Scientist: A phenylalanine stands out on the helical binding site of our target, a hemoglobin from Pseudomonadota.

The target sequence is: MTAVKAGAVPFAGAGMFEAFHGQAGVDGMLDRSVSDPRIAGIFAATDMVRLRRTLKEQFCYLLNGPCAYTGRSMRDAHADIGLQPADMGALVEHLQAAMDEEGVPFHTQNRFLAKLAPMRRDVVTR

The starting design, an 88-residue minibinder, is: MDFNLEGLSSEDNAFVRKLLKSSIRRHAKAKKDSKLTEEEQIEEALEELRETMEDYREEYLKAGITEVYIDEGMLYDFIKNELEKLKQ

Structure prediction before any mutation:
């Protein structure tokens, strides 16, 4: 089931996708993250073209946009990265900043973050 | 006094608190020049976050956590504490 791979069940209806301007903020989140010396190293062996594509697919799918998620499961996609809790915190800060920059309303940002939050156990390693 | 979603692990609660702290900080900065009293600022943030906390409850239930409870009194105190930190 595609929802398991994308990490969550998508929102219903068109409201979130429209309020999010599609999948706005992915490029900004990634650009901020690769420039952040605290976490830039987690991307050292990453195909960034593929990451940008699959992350945009994930957001679009979760927001119930007109897209399919073609990436790996959250566990498999993050298995070799070695993300720690502090890394996850920094990534979320950058996502929040990118959503602010794109004009996503605060309540819309918070709804999206709540959908992502249970994925933590599949994303962060021991 | 840390806010908790009853039923979540300590690790999940720490993550949720981190998300909420960032949200409160960003919301307060967006409202920096308002004429609101301290009490009005807390109530406004609580109103914004009440729906957010229901979203967290719903998403964790969908993810298989069967009992999630929100204590609004503790949420109020959490918001108050975070806003006080921004005055430093």
């Amino acid at each position: 089931m595609t929802a398991v791979k994308a990490g969550a069940v998508p929102f219903a209806g068109a409201g979130m996708f429209e309020a999010f301007h599609g999948q706005a903020g992915v490029d900004g989140m990634l650009d901020r993250s690769v420039s952040d010396p605290r976490i830039a190293g987690i991307f050292a062996a990453t195909d960034m073209v593929r990451l940008r594509r699959t992350l945009k697919e994930q957001f679009c799918y979760l927001l119930n946009g007109p897209c399919a998620y073609t990436g790996r499961s959250m566990r498999d996609a993050h298995a070799d990265i070695g993300l720690q809790p502090a890394d996850m915190g920094a990534l979320v800060e950058h996502l929040q900043a990118a959503m602010d920059e794109e004009g996503v309303p605060f309540h819309t940002q918070n709804r999206f973050l709540a959908k992502l939050a249970p994925m933590r156990r599949d994303v962060v390693t021991r | 006094m840390d806010f908790n979603l009853e039923g979540l692990s300590s690790e999940d609660n720490a993550f949720v608190r981190k998300l909420l702290k960032s949200s409160i900080r960003r919301h307060a900065k967006a409202k920096k020049d308002s004429k609101l009293t301290e009490e009005e600022q807390i109530e406004e943030a609580l109103e914004e976050l009440r729906e957010t906390m229901e979203d967290y409850r719903e998403e964790y239930l969908k993810a298989g956590i069967t009992e999630v409870y929100i204590d609004e009194g503790m949420l109020y105190d959490f918001i108050k504490n975070e806003l006080e930190k921004l005055k430093q």

Colleague: That is target F106, which meets the binder's first helix, while the second helix lies along target N110 to P118. All the structures and binding effects here are computed predictions, not measurements.

Scientist: Binder R26 touches target Q96, A97 and F106 and pairs with D100. Binder E59 touches target A114 and P118 and pairs with K115, and binder A63 also meets that proline. Would R26L/E59L/A63F improve our hit?

Colleague: No, it's a predicted setback. L26 reaches only target Q96, L59 only K115, and F63 stays on P118. The leucines' reduced contact may be responsible, though the edits aren't separated.

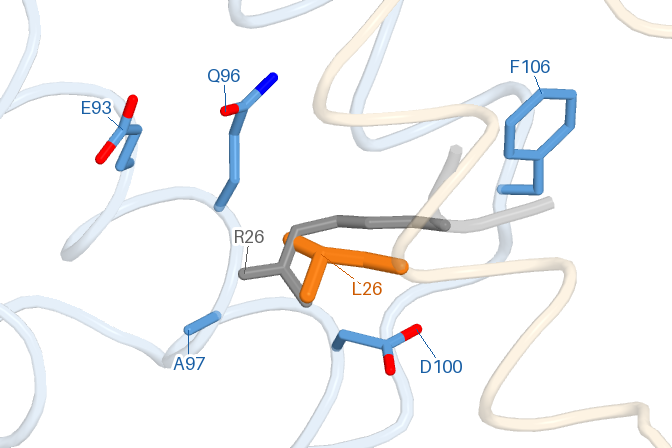
R26L near target Q96, D100 and F106, with the old side chain gray, the new one orange and target residues blue. The close-ups each come from a single predicted structure, whose polar contacts are dashed; the text goes by what most predictions agree on, which may be fewer bonds.

Scientist: Binder H27 rests on target F106, and binder A63 on target P118. Is H27L/A63Q worse at binding than the running best?

Colleague: No, they're comparable in the predictions, so we keep the starting design. Those contacts persist and Q63 hydrogen-bonds to the backbone of target G7, but binder D55 loses its salt bridge to target R111, perhaps offsetting the gain.

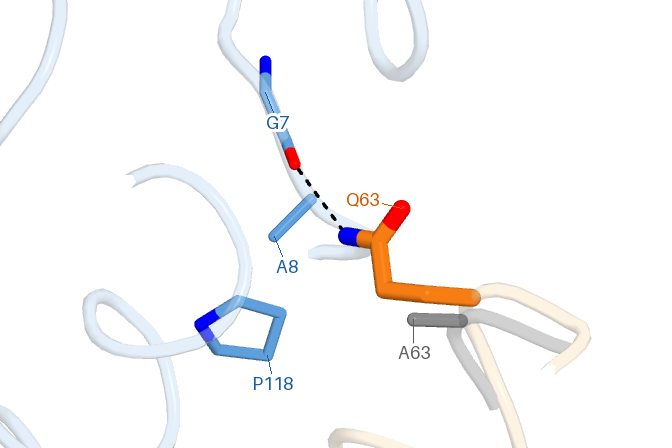
A63Q with target G7, A8 and P118.

Scientist: Binder S22, in the first helix, hydrogen-bonds to target Q96. How does S22G affect recognition?

Colleague: Predicted recognition improves, making this the running best. G22 hardly reaches target Q96, and binder D55 loses its bridge to target R111, so the contacts don't explain the gain.

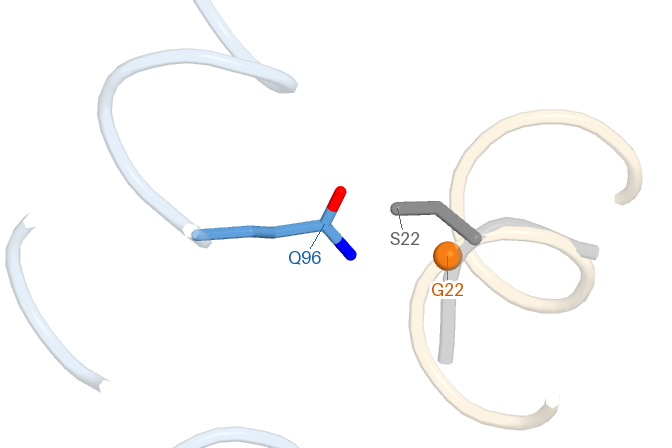
S22G beside target Q96.

Scientist: Binder D12 now pairs with target R120 and R121, binder K18 touches target G89 and pairs with E93, and binder D55 grazes target R111 and A114. Does D12E/K18A/D55S leave binding intact?

Colleague: No, it impairs predicted binding. E12 holds only target R121, A18 makes no lasting contact, and S55 remains marginal. The lost charge pairs probably outweigh a new one between binder E11 and target R120.

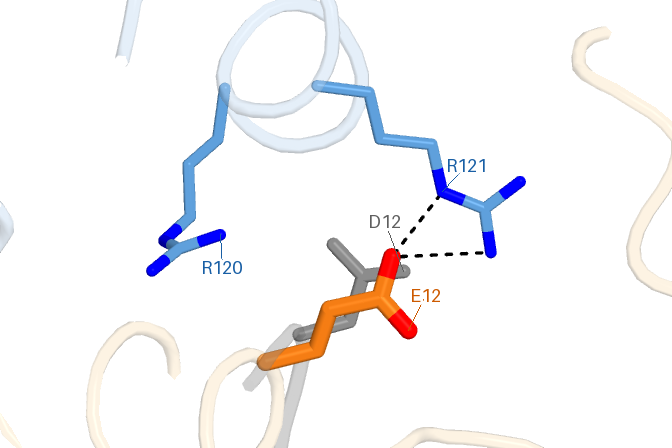
D12E with target R120 and R121.

Scientist: Binder S23 touches target F106 and hydrogen-bonds to N110. Binder R26 now lies against target Q96, D100 and F106, bonding to Q109. Does S23Q/R26K make a weaker binder?

Colleague: Yes, it's predicted to be weaker. Both residues keep their partners, and K26 adds a hydrogen bond to the backbone of target Q96, so the contacts offer no clear reason.

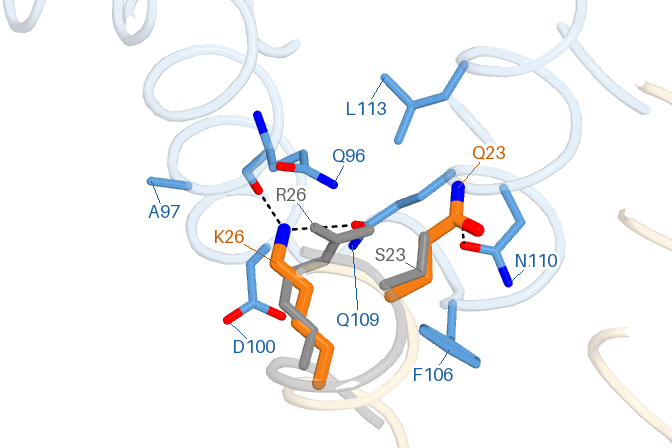
R26K and S23Q among target Q96, D100, F106 and N110.

Scientist: Binder Y60, in the second helix, sits against target A117 and P118. Good or bad for binding: Y60P?

Colleague: Very bad, by prediction, and no reliable bound arrangement emerges. Proline removes the aromatic ring and lacks the backbone hydrogen-bond donor a helix needs, so both packing and fold may suffer.

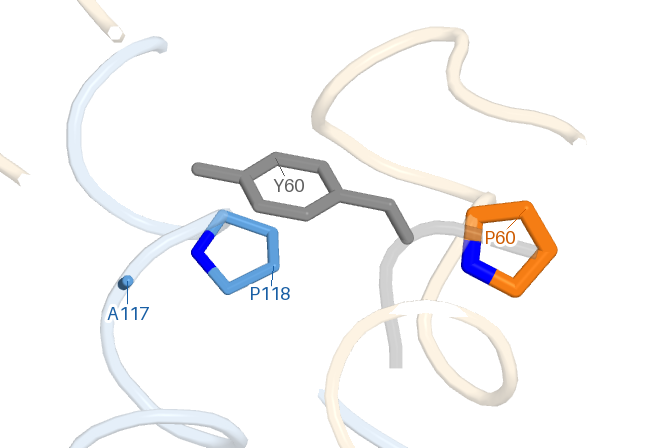
Y60P with target A117 and P118.

Scientist: Binder M1, in a loop, has no steady partner, and binder H27 touches target F106. Would swapping the running best for M1Q/H27Q improve our hit?

Colleague: Yes, a predicted improvement, and both edits carry forward. Q1 stays free and Q27 still meets target F106. Binder L19 gains target L113, while binder E48 leaves target F106. A subtle repacking may help, but neither edit can be credited alone.

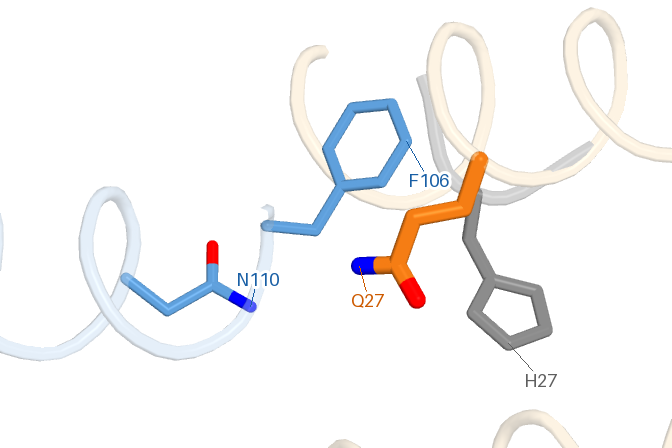
H27Q near target F106 and N110.

Scientist: Binder E11 skims target R120, while binder D12 pairs with target R120 and R121. Is E11D/D12N worse at binding than the running best?

Colleague: Yes, it's modelled as worse. D11 and N12 merely brush target R120. Neutral asparagine cannot form salt bridges, and new hydrogen bonds elsewhere, to target N110 and R121, apparently don't compensate.

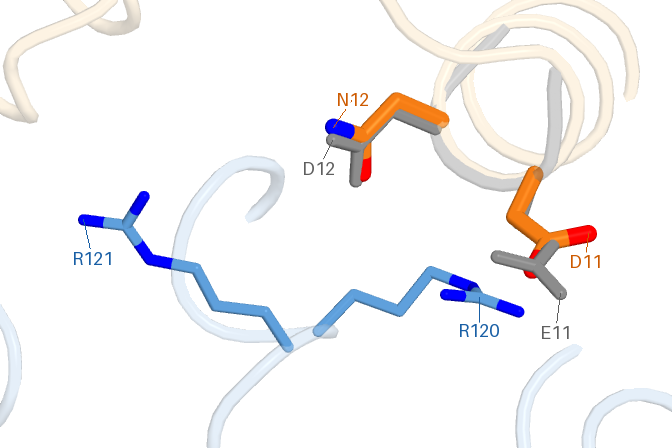
D12N and E11D beside target R120 and R121.

Scientist: In the running best, binder R26 touches target Q96, A97 and F106 and pairs with D100. Could you help me understand the effect of R26Q on recognition?

Colleague: Predicted recognition looks essentially the same, so R26 stays. Q26 lies against target D100 and F106 without a salt bridge, suggesting that contact here matters more than charge.

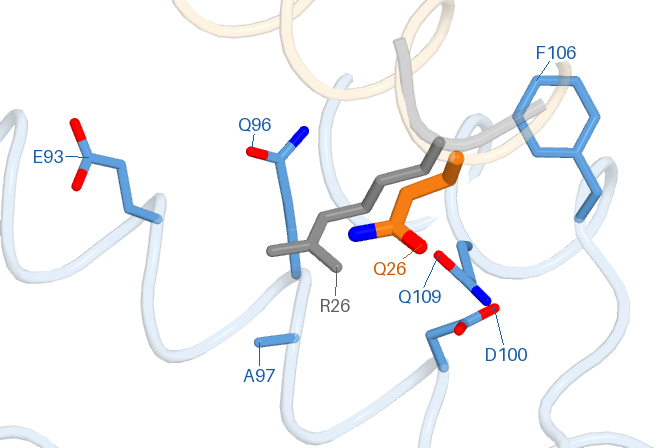
R26Q among target Q96, A97, D100 and F106.

Scientist: Binder Y56 covers target A114 and A117, and binder Y60 covers target A117 and P118. Between them, E59 touches target A114 and P118 and pairs with K115. Does Y56F/E59V/Y60F leave binding intact?

Colleague: No, predicted binding is severely impaired, and the binder can't be placed with confidence. The tyrosine hydroxyls may matter, or valine may suit the helix poorly; this variant can't tell us which.

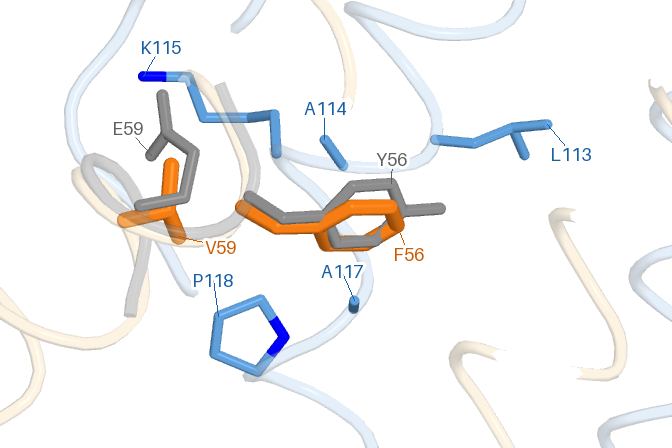
E59V and Y56F near target A114, K115, A117 and P118.

Scientist: Take binder E59 alone, with its bridge to target K115 and contact with A114 and P118. Does E59W make a weaker binder?

Colleague: Not weaker, just equivalent in the predictions, and E59 stays. Tryptophan keeps those neighbours and reaches target V9 and F11, while binder D55 pairs with target R111. These gains plausibly balance the lost bridge.

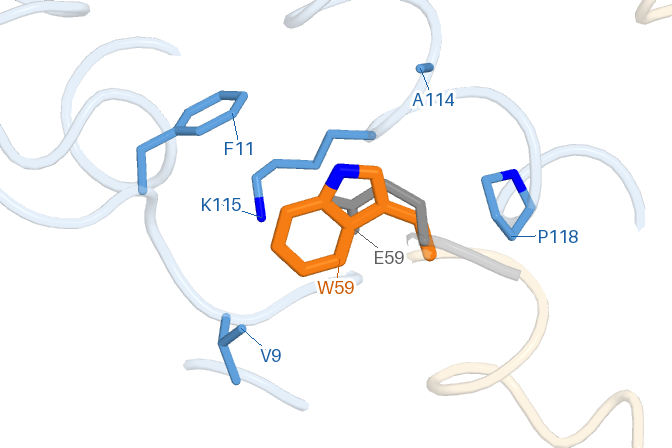
E59W with target V9, F11, A114, K115 and P118.

Scientist: Binder S23 hydrogen-bonds to target N110, which binder T52 also touches, and binder E59 spans target A114, K115 and P118. Good or bad for binding: S23T/T52H/E59Y?

Colleague: Very bad, as computed. T23 and H52 both hydrogen-bond to target N110, but Y59 loses target P118 and the K115 bridge, and binder L19 loses target Q96 and L113. Extra bulk around target N110 may displace the first helix.

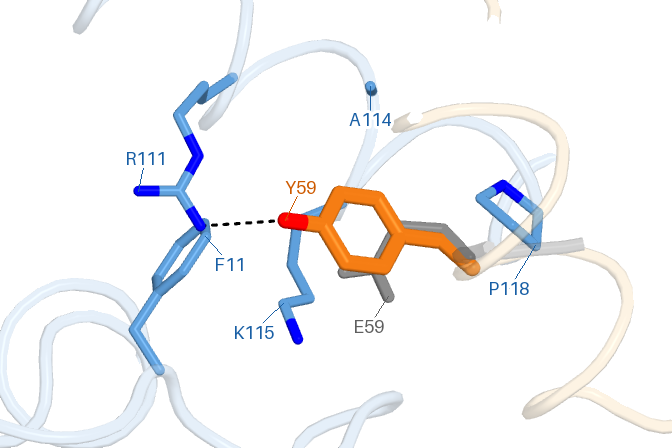
E59Y near target A114, K115 and P118.

Scientist: Binder F15 nestles among target M88, V92, A117 and R120. Binder L19 touches target V92 and L113, its backbone bonding to Q96, and binder Y56 covers target A114 and A117. Would F15D/L19T/Y56I improve our hit?

Colleague: No, it's a large predicted setback. D15 pairs with target R120 but abandons the nonpolar patch, T19 loses target V92, and I56 loses target A117. A charge probably substitutes poorly for a ring on this greasy surface, though any of the edits could contribute.

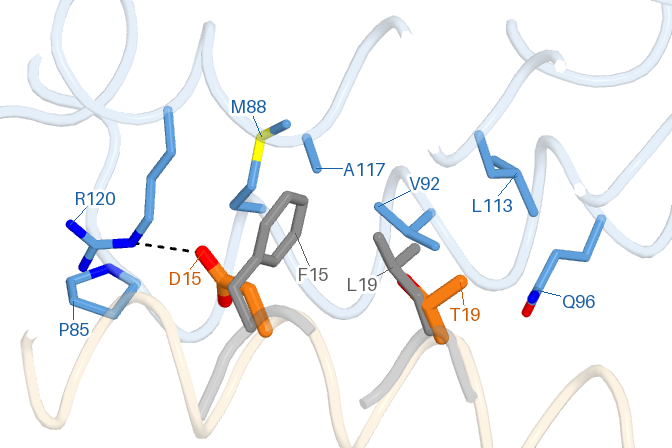
F15D and L19T among target M88, V92, L113, A117 and R120.

Scientist: Binder E59 pairs with target K115, and binder Y60 rests on target A117 and P118. Is E59M/Y60D worse at binding than the running best?

Colleague: Yes, far worse by prediction, with no trustworthy complex to inspect. Since binder position 59 tolerates losing its charge to tryptophan, I suspect the aspartate, which puts a short acid where a ring covered nonpolar residues.

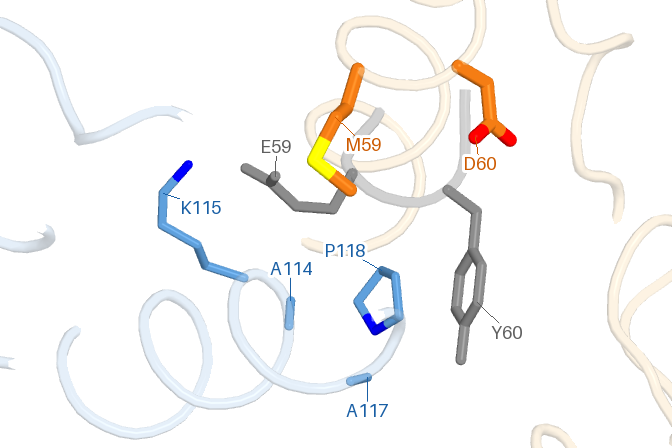
E59M and Y60D laid onto the earlier design's pose, beside target A114, K115, A117 and P118.

Scientist: Binder D12 pairs with target R120 and R121, and binder F15 contacts target M88, V92, A117 and R120. What does D12W/F15Y do to recognition?

Colleague: Predicted recognition suffers badly, and the binder finds no convincing placement. Tryptophan removes the acid facing the arginines, and tyrosine may push a hydroxyl into nonpolar surroundings. Either could be costly.

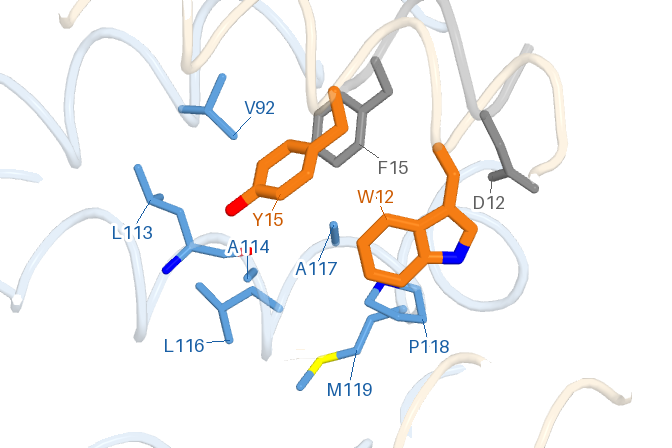
F15Y and D12W laid onto the earlier design's pose, near target V92, L113 and A117.

Scientist: Binder L19 touches target V92 and L113. Binder E59 pairs with target K115, whose positive charge also sits near binder K62. Does L19V/E59P/K62Y leave binding intact?

Colleague: No, it greatly impairs modelled binding. V19 keeps target L113 but loses V92, P59 touches target K115 and P118 without a salt bridge, and Y62 finds target V9. Binder A63 leaves target P118, which would fit proline distorting the second helix.

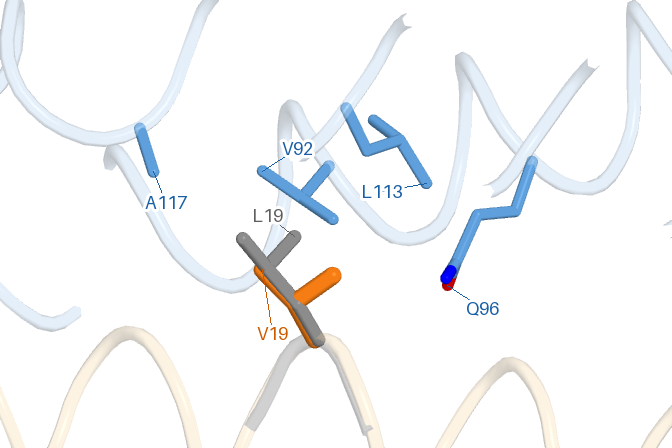
L19V with target V92, Q96, L113 and A117.

Scientist: Binder E11 only grazes target R120, whereas binder F15 engages target M88, V92, A117 and R120. Does E11P/F15M make a weaker binder?

Colleague: Yes, it's expected to be weaker. P11 remains peripheral, and M15 keeps the ring's partners except target V92. Flexible methionine may fill the patch less well, although the proline could also contribute.

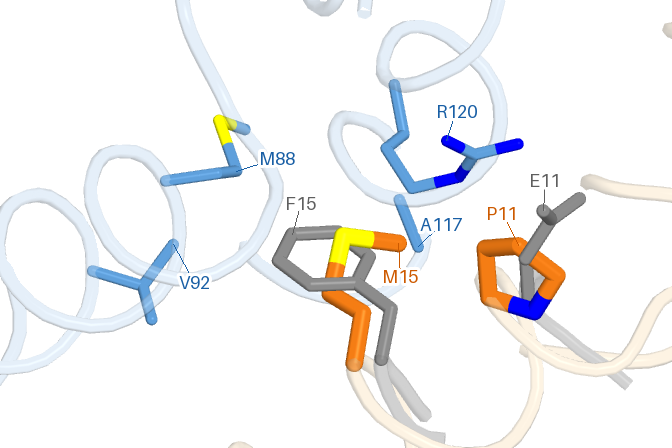
F15M and E11P near target M88, V92, A117 and R120.

Scientist: Binder S9, in a loop, skims target R120. Binder K18 touches target G89 and pairs with E93, and binder L19 meets target V92, L113 and Q96. Good or bad for binding: S9D/K18N/L19I?

Colleague: Good, the predictions say, and it becomes the running best. D9 pairs with target R121, and binder E11 with target R120. N18 just brushes target G89, while I19 keeps target L113 and its backbone bond to Q96 but loses V92. Fuller pairing with the arginines may outweigh the losses, though no edit is isolated.

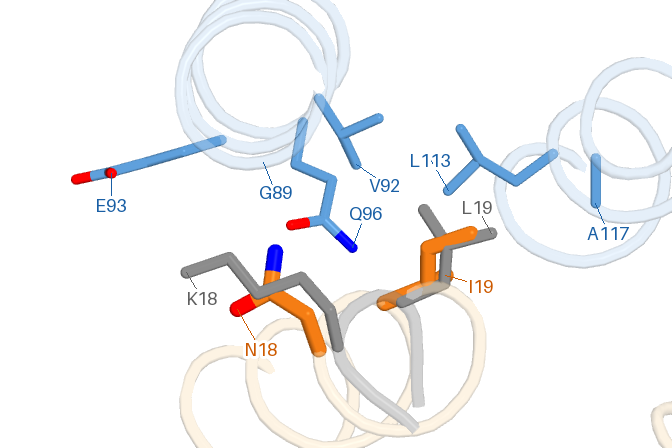
L19I and K18N among target G89, V92, E93, Q96 and L113.

Scientist: Binder A30 touches target F106, binder T52 meets target N110, and binder Y60 covers target A117 and P118. Would A30N/T52D/Y60Q improve on the running best?

Colleague: No, it's a major predicted setback. D52 hydrogen-bonds to target N110, but N30 has no steady partner, Q60 scarcely reaches the tyrosine's neighbours, and binder F15 loses target M88. Lost nonpolar packing is the likely cost.

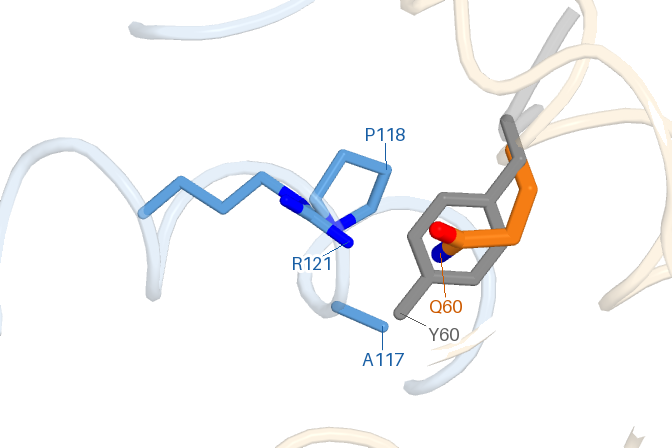
Y60Q beside target A117, P118 and R121.

Scientist: Which design comes out best overall?

Colleague: The one carrying M1Q/S9D/K18N/L19I/S22G/H27Q. It is predicted to bind far better than the start, with a confidently modelled interface.

Its sequence is: QDFNLEGLDSEDNAFVRNILKGSIRRQAKAKKDSKLTEEEQIEEALEELRETMEDYREEYLKAGITEVYIDEGMLYDFIKNELEKLKQ

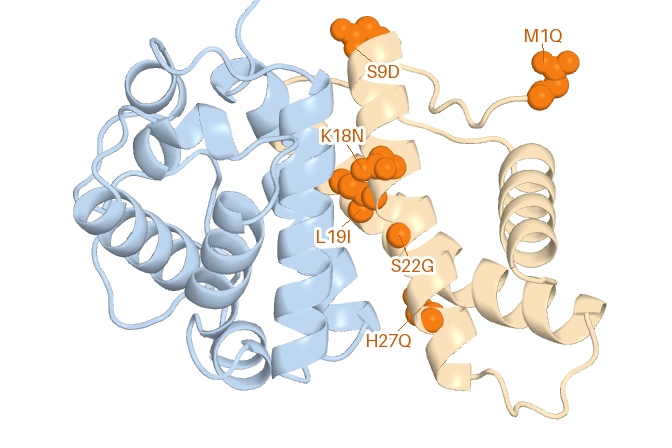
The whole final complex, with the target pale blue, the binder pale orange and side chains that differ from the start as orange spheres.

Scientist: So what does this target want from a binder?

Colleague: The predictions favor aromatic cover for its nonpolar surface: binder F15 against target M88, V92 and A117, and binder Y56 and Y60 along target A114, A117 and P118, with an aliphatic residue at binder 19 on target L113. They also favor acids at binder 9, 11 and 12 facing target R120 and R121, glycine at binder 22, and compact S23 and T52 around target N110. Binder Q27 and A30 flank target F106. There is some freedom at binder 26, which accepts glutamine, and 59, which accepts tryptophan.

They disfavor prolines in the interface helices, small polar replacements for the aromatic rings, and giving up binder D12. Much of this rests on combined edits, so the overall pattern is firmer than the case for any single side chain.